Biochemist: Which surface of the target does this antibody Fv cover?

Structural biologist: It covers several strands and their neighbouring loops on a bacterial acyl-CoA thioesterase. All structures and binding effects here are computed, not measured.

Biochemist: The target sequence is: METPQTVVSLEELVLPALANHHGTLFAGQGLQLMAKAAYLAARAHARRDIVMAGVKSVDFLRPVPVGHTLTLRAQVVRSGRASMTVRVLGSSAAVAQPAQEVLQGEFELVAIDADGRPATIQRDQQDKENTHEQSH

The starting heavy chain (HC) and light chain (LC) are: VH: QVQLVQSGAEVKKPGASVKVSCKAFGYTFTNYEMHWVRQAPGQGLEWVGWIDLNSGITNYAQKFQGRVTMTRDTSISTAYMELSRLRSDDTAVYYCARSELFEQGMDIWGQGTMVTVSS VL: DIQMTQSPSSVSASVGDRVTIACRASESVRDRFNWYQQRPGKAPQLLIYAADKLQSGVPSRFSGSGSGTDFTLTINSLQPEDFATYYCQQRFNYPRTFGGGTKLEIK

Numbering is sequential along each chain, and residues without HC or LC belong to the target.

HC L101 rests on V7 and R73, and LC Y94 on Q100 and E101. Would L to E at HC position 101, with Y to N at LC position 94, alter binding?

Structural biologist: Yes, predicted binding is far weaker, with no reliable pose. Losing both packing side chains may be the cause.

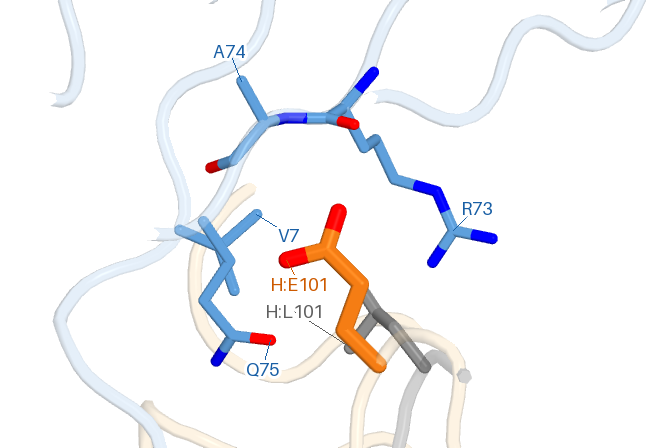
L to E at HC 101, overlaid on the earlier pose near V7 and R73, with the old side chain gray, the new orange and target residues blue. Each close-up shows one of several predicted models, with close polar atoms joined by dashes; the text goes by what most predictions agree on, which may be fewer bonds.

Biochemist: HC N31 hydrogen-bonds to P4, T6 and Q75, while HC F102 lies against R87, V88 and L89. How would you classify N to F at HC position 31 with F to Q at HC position 102?

Structural biologist: Predicted binding is greatly decreased. No convincing complex forms, perhaps because the pair sacrifices both hydrogen bonding and aromatic packing.

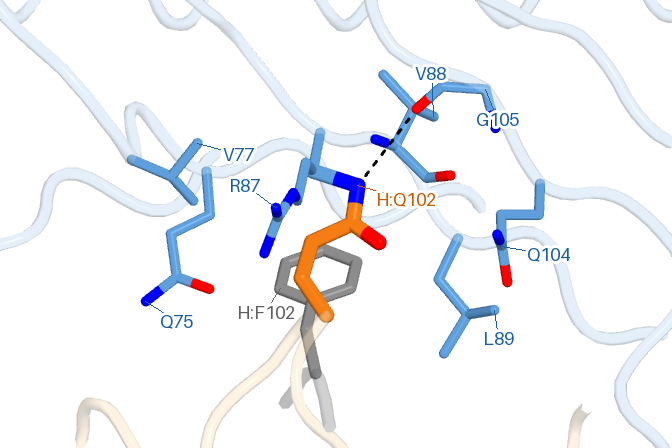
F to Q at HC 102, beside R87, V88 and L89.

Biochemist: HC E103 pairs with R87, LC N93 with R62, and LC R96 with E101. Does E to I at HC position 103, with N to W at LC position 93 and R to N at LC position 96, improve binding?

Structural biologist: No, it is predicted to be far worse, without a dependable pose. Removing salt bridges is a plausible cause.

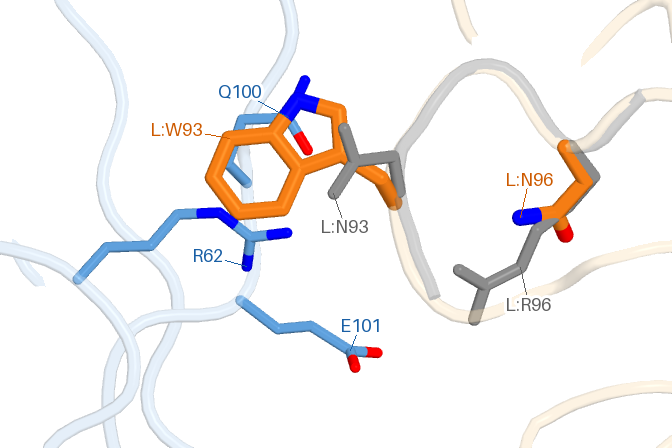
N to W at LC 93 and R to N at LC 96, overlaid on the earlier pose near R62 and E101.

Biochemist: HC I57 only grazes S9, E11 and T71. Would I to K at HC position 57, with L to I at HC position 101 over V7 and R73, change binding?

Structural biologist: Yes, modelled binding is stronger, making this the current lead. HC K57 forms a salt bridge with E11 and leans on T71, while HC I101 keeps the leucine's partners. The added charge pair probably helps, though neither change is tested alone.

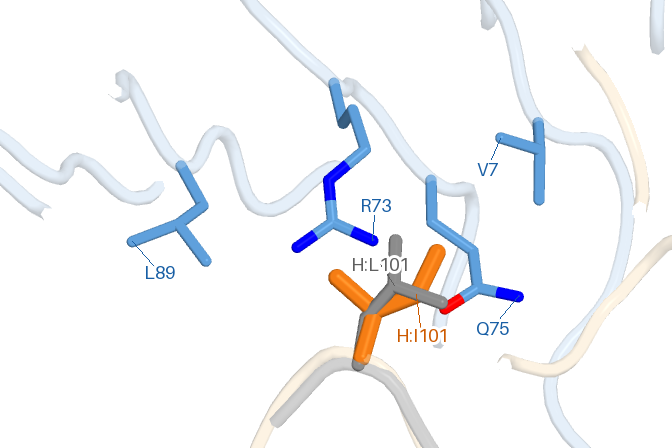
L to I at HC 101, beside V7 and R73.

Biochemist: How would you classify I to V at that same HC position 101, with E to Q at HC position 103, the partner of R87?

Structural biologist: Predicted binding is decreased. HC V101 touches R73 and L89 but leaves V7, and HC Q103 makes no lasting contact. The smaller side chain, the missing charge or both could be responsible.

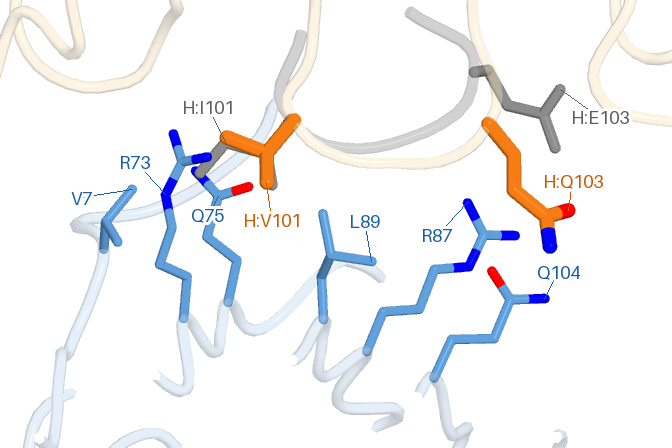
I to V at HC 101 and E to Q at HC 103, near R73, R87 and L89.

Biochemist: HC Y32 sits against P4, and LC R32 bonds to E101 and Q104. Does Y to G at HC position 32, with R to K at LC position 32, help?

Structural biologist: No, computed binding is much worse, and the placement is uncertain. Glycine removes the ring, and lysine may not reproduce arginine's spread of hydrogen bonds despite keeping its charge.

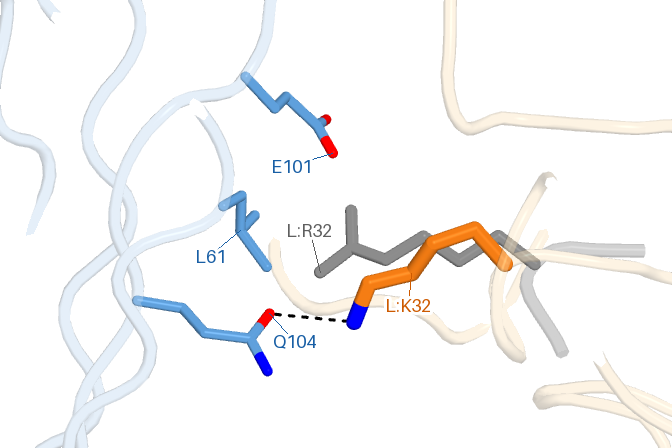
R to K at LC 32, near E101 and Q104.

Biochemist: HC E33 forms a salt bridge with R73, while LC D31 has no stable partner. Would E to D at HC position 33, with D to S at LC position 31, bind differently from the current lead?

Structural biologist: Yes, more strongly in the prediction, so both carry forward. HC D33 retains the bridge, HC I101 gains L89, and LC Y94 hydrogen-bonds to E101, although HC E103 loses its bridge to R87. The shorter acid may fit better, but these mixed contacts don't settle the reason.

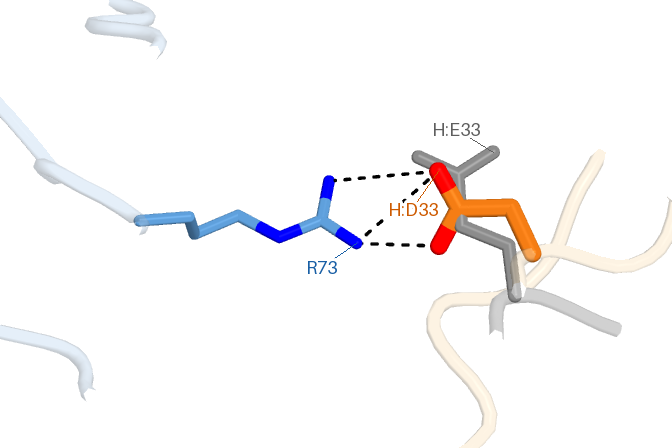
E to D at HC 33, beside R73.

Biochemist: HC D52 pairs with R73, HC Q104 brushes R87, and LC F92 covers L61 and R62. How would you classify D to E at HC position 52, Q to G at HC position 104 and F to W at LC position 92?

Structural biologist: Predicted binding is increased, and this becomes the current lead. HC E52 and LC W92 keep the same partners, HC G104 has none, and HC N54 gains a hydrogen bond to R73. A longer acid, broader ring or more flexible loop could each improve the fit.

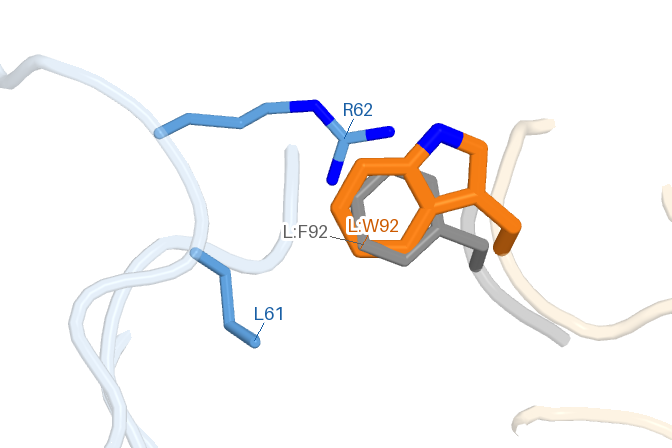
F to W at LC 92, beside L61 and R62.

Biochemist: HC T30 skims V7, HC I101 meets R73 and L89, and LC N93 bonds to R62. Does T to F at HC position 30, with I to Q at HC position 101 and N to A at LC position 93, improve binding?

Structural biologist: No, this variant is expected to bind far worse and has no trustworthy pose. Lost nonpolar packing and a lost hydrogen bond may contribute.

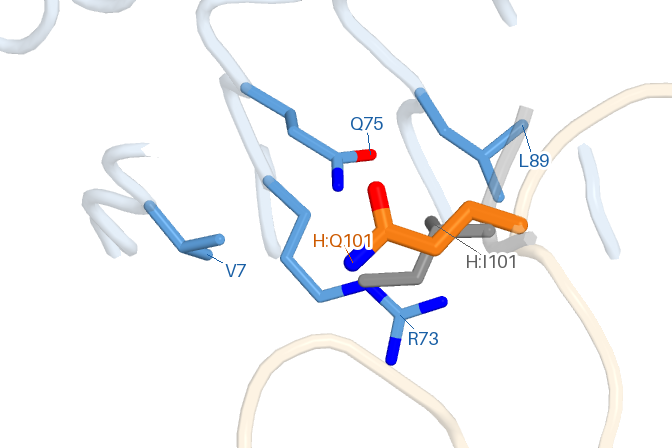
I to Q at HC 101, near R73 and L89.

Biochemist: HC Y27 lacks a consistent contact, whereas HC N31 holds P4, Q5 and Q75. Would Y to T at HC position 27, with N to G at HC position 31, make a difference?

Structural biologist: Yes, predicted binding weakens. HC T27 hydrogen-bonds to E2, but HC G31 keeps only its backbone bond to Q75, and HC Y32 and HC E100 leave P4. A looser hold on that loop probably outweighs the gain.

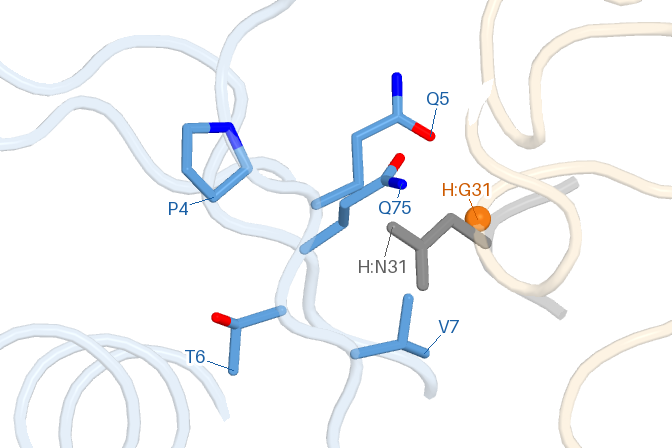
N to G at HC 31, near P4, Q5 and Q75.

Biochemist: HC G26 has no regular partner, HC D33 pairs with R73, and LC Y94 bonds to E101. How would you classify G to N at HC position 26, D to G at HC position 33 and Y to T at LC position 94?

Structural biologist: Modelled binding is decreased. LC T94 engages P98, A99 and Q100, but neither new HC residue holds the target. Those loop contacts apparently cannot replace the bonds to R73 and E101.

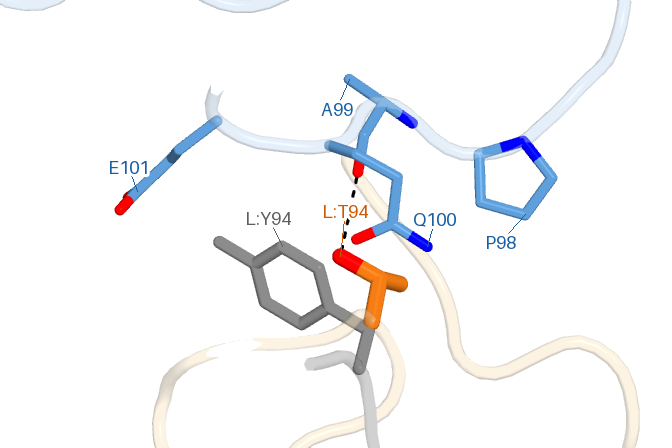
Y to T at LC 94, near P98, A99, Q100 and E101.

Biochemist: HC N59 lightly touches P98 and A99. Does N to L at HC position 59, with Y to R at the unengaged HC position 27, help?

Structural biologist: No, predicted binding is worse. HC L59 settles against A99, and HC R27 just reaches Q126 and E129. HC N54 loses its bond to R73, which may matter, but the local contacts offer no clear explanation.

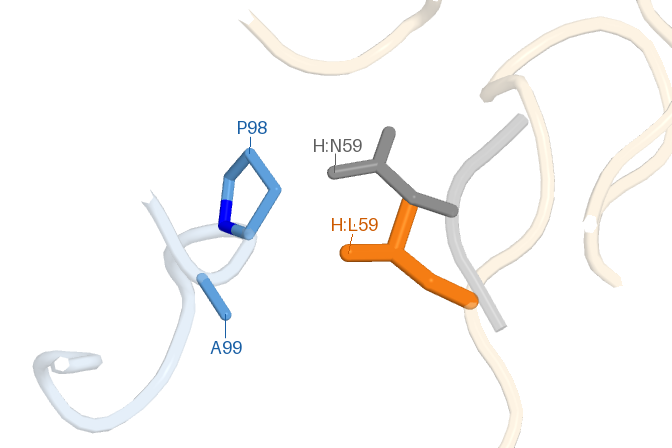
N to L at HC 59, beside P98 and A99.

Biochemist: With HC I101 on R73 and L89, and LC Y94 bonded to E101, would I to Y at HC position 101 and Y to G at LC position 94 alter binding?

Structural biologist: Yes, computed binding is far weaker. HC Y101 adds contacts with V7 and Q75, yet HC N54 loses V7 and R73, and LC G94 offers only a backbone bond to Q100. The bulky ring may disturb its neighbours, while glycine may loosen the LC loop.

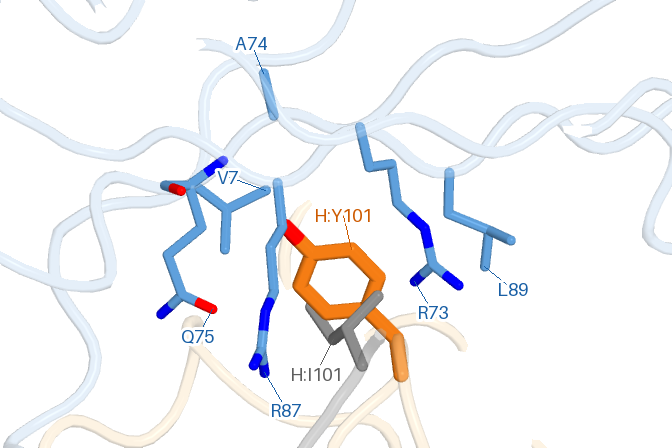
I to Y at HC 101, among V7, R73, Q75 and L89.

Biochemist: LC R91 pairs with E101, and LC N93 with R62. How would you classify R to W at LC position 91 and N to V at LC position 93, plus Y to W at the unengaged HC position 27?

Structural biologist: Predicted binding is decreased. HC W27 finds no partner, and both new LC residues merely graze the target. The likely cost is a salt bridge and a hydrogen bond that these hydrophobic side chains fail to replace.

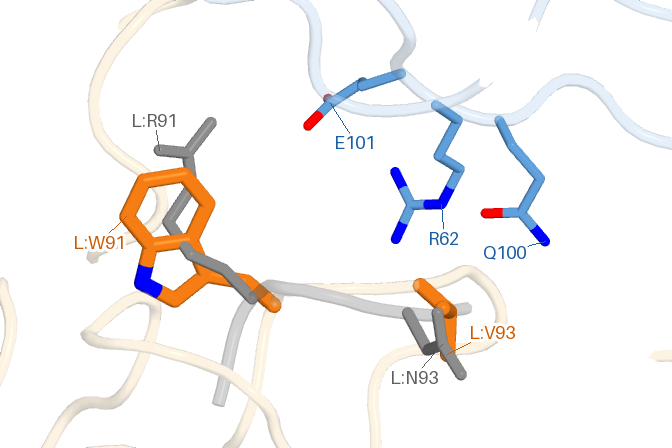
N to V at LC 93 and R to W at LC 91, near R62 and E101.

Biochemist: Does G to I at the unengaged HC position 26, with I to E at HC position 101 against R73 and L89, improve binding?

Structural biologist: No, it is predicted to be far worse. HC I26 stays unengaged. HC E101 forms a salt bridge with R73, but the pose shifts and HC N31 loses contacts with P4, Q5 and Q75. This spot seems to need nonpolar packing more than another acid.

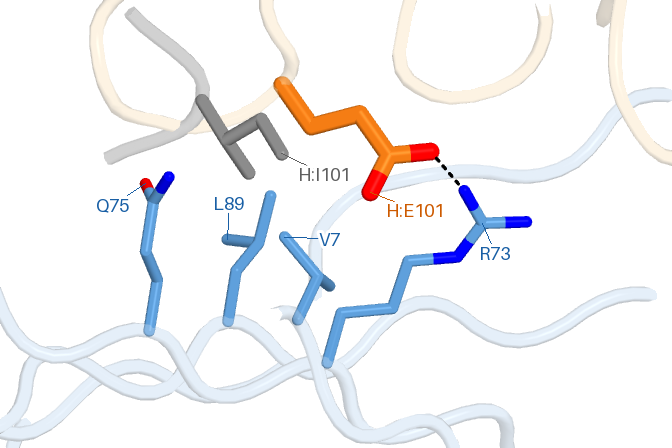
I to E at HC 101, near V7, R73 and L89.

Biochemist: Which variant is best overall?

Structural biologist: The one carrying HC D33, HC E52, HC K57, HC I101, HC G104, LC S31 and LC W92. It has a confidently modelled interface and is predicted to bind far better than the start: VH: QVQLVQSGAEVKKPGASVKVSCKAFGYTFTNYDMHWVRQAPGQGLEWVGWIELNSGKTNYAQKFQGRVTMTRDTSISTAYMELSRLRSDDTAVYYCARSEIFEGGMDIWGQGTMVTVSS VL: DIQMTQSPSSVSASVGDRVTIACRASESVRSRFNWYQQRPGKAPQLLIYAADKLQSGVPSRFSGSGSGTDFTLTINSLQPEDFATYYCQQRWNYPRTFGGGTKLEIK

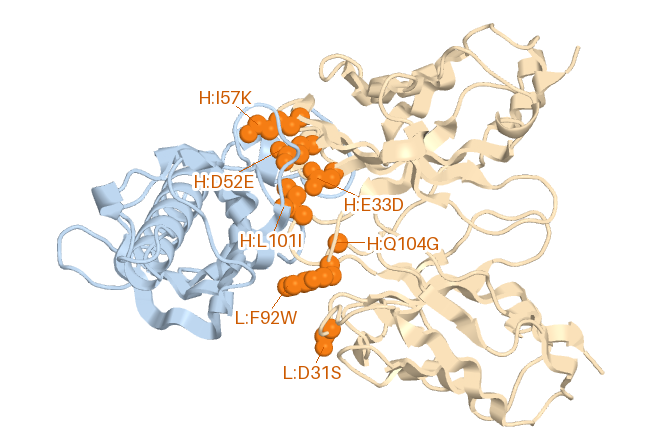
The final complex, with the target pale blue, the binder pale orange and side chains differing from the start as orange spheres.

Biochemist: What does this target want from a binder?

Structural biologist: The predictions favor matched charges: acids at HC 33 and HC 52 around R73, an acid at HC 103 near R87, lysine at HC 57 for E11, and arginines at LC 32, 91 and 96 around E101. They favor isoleucine at HC 101, rings at HC 32, HC 102 and LC 92 for packing, and hydrogen bonds from HC N31, HC N54, LC N93 and LC Y94.

Because the changes come in groups, each preference is an inference. Still, the predictions argue against polar or bulky residues at HC 101, glycine in place of contacting side chains, and trading established polar bonds for hydrophobic bulk.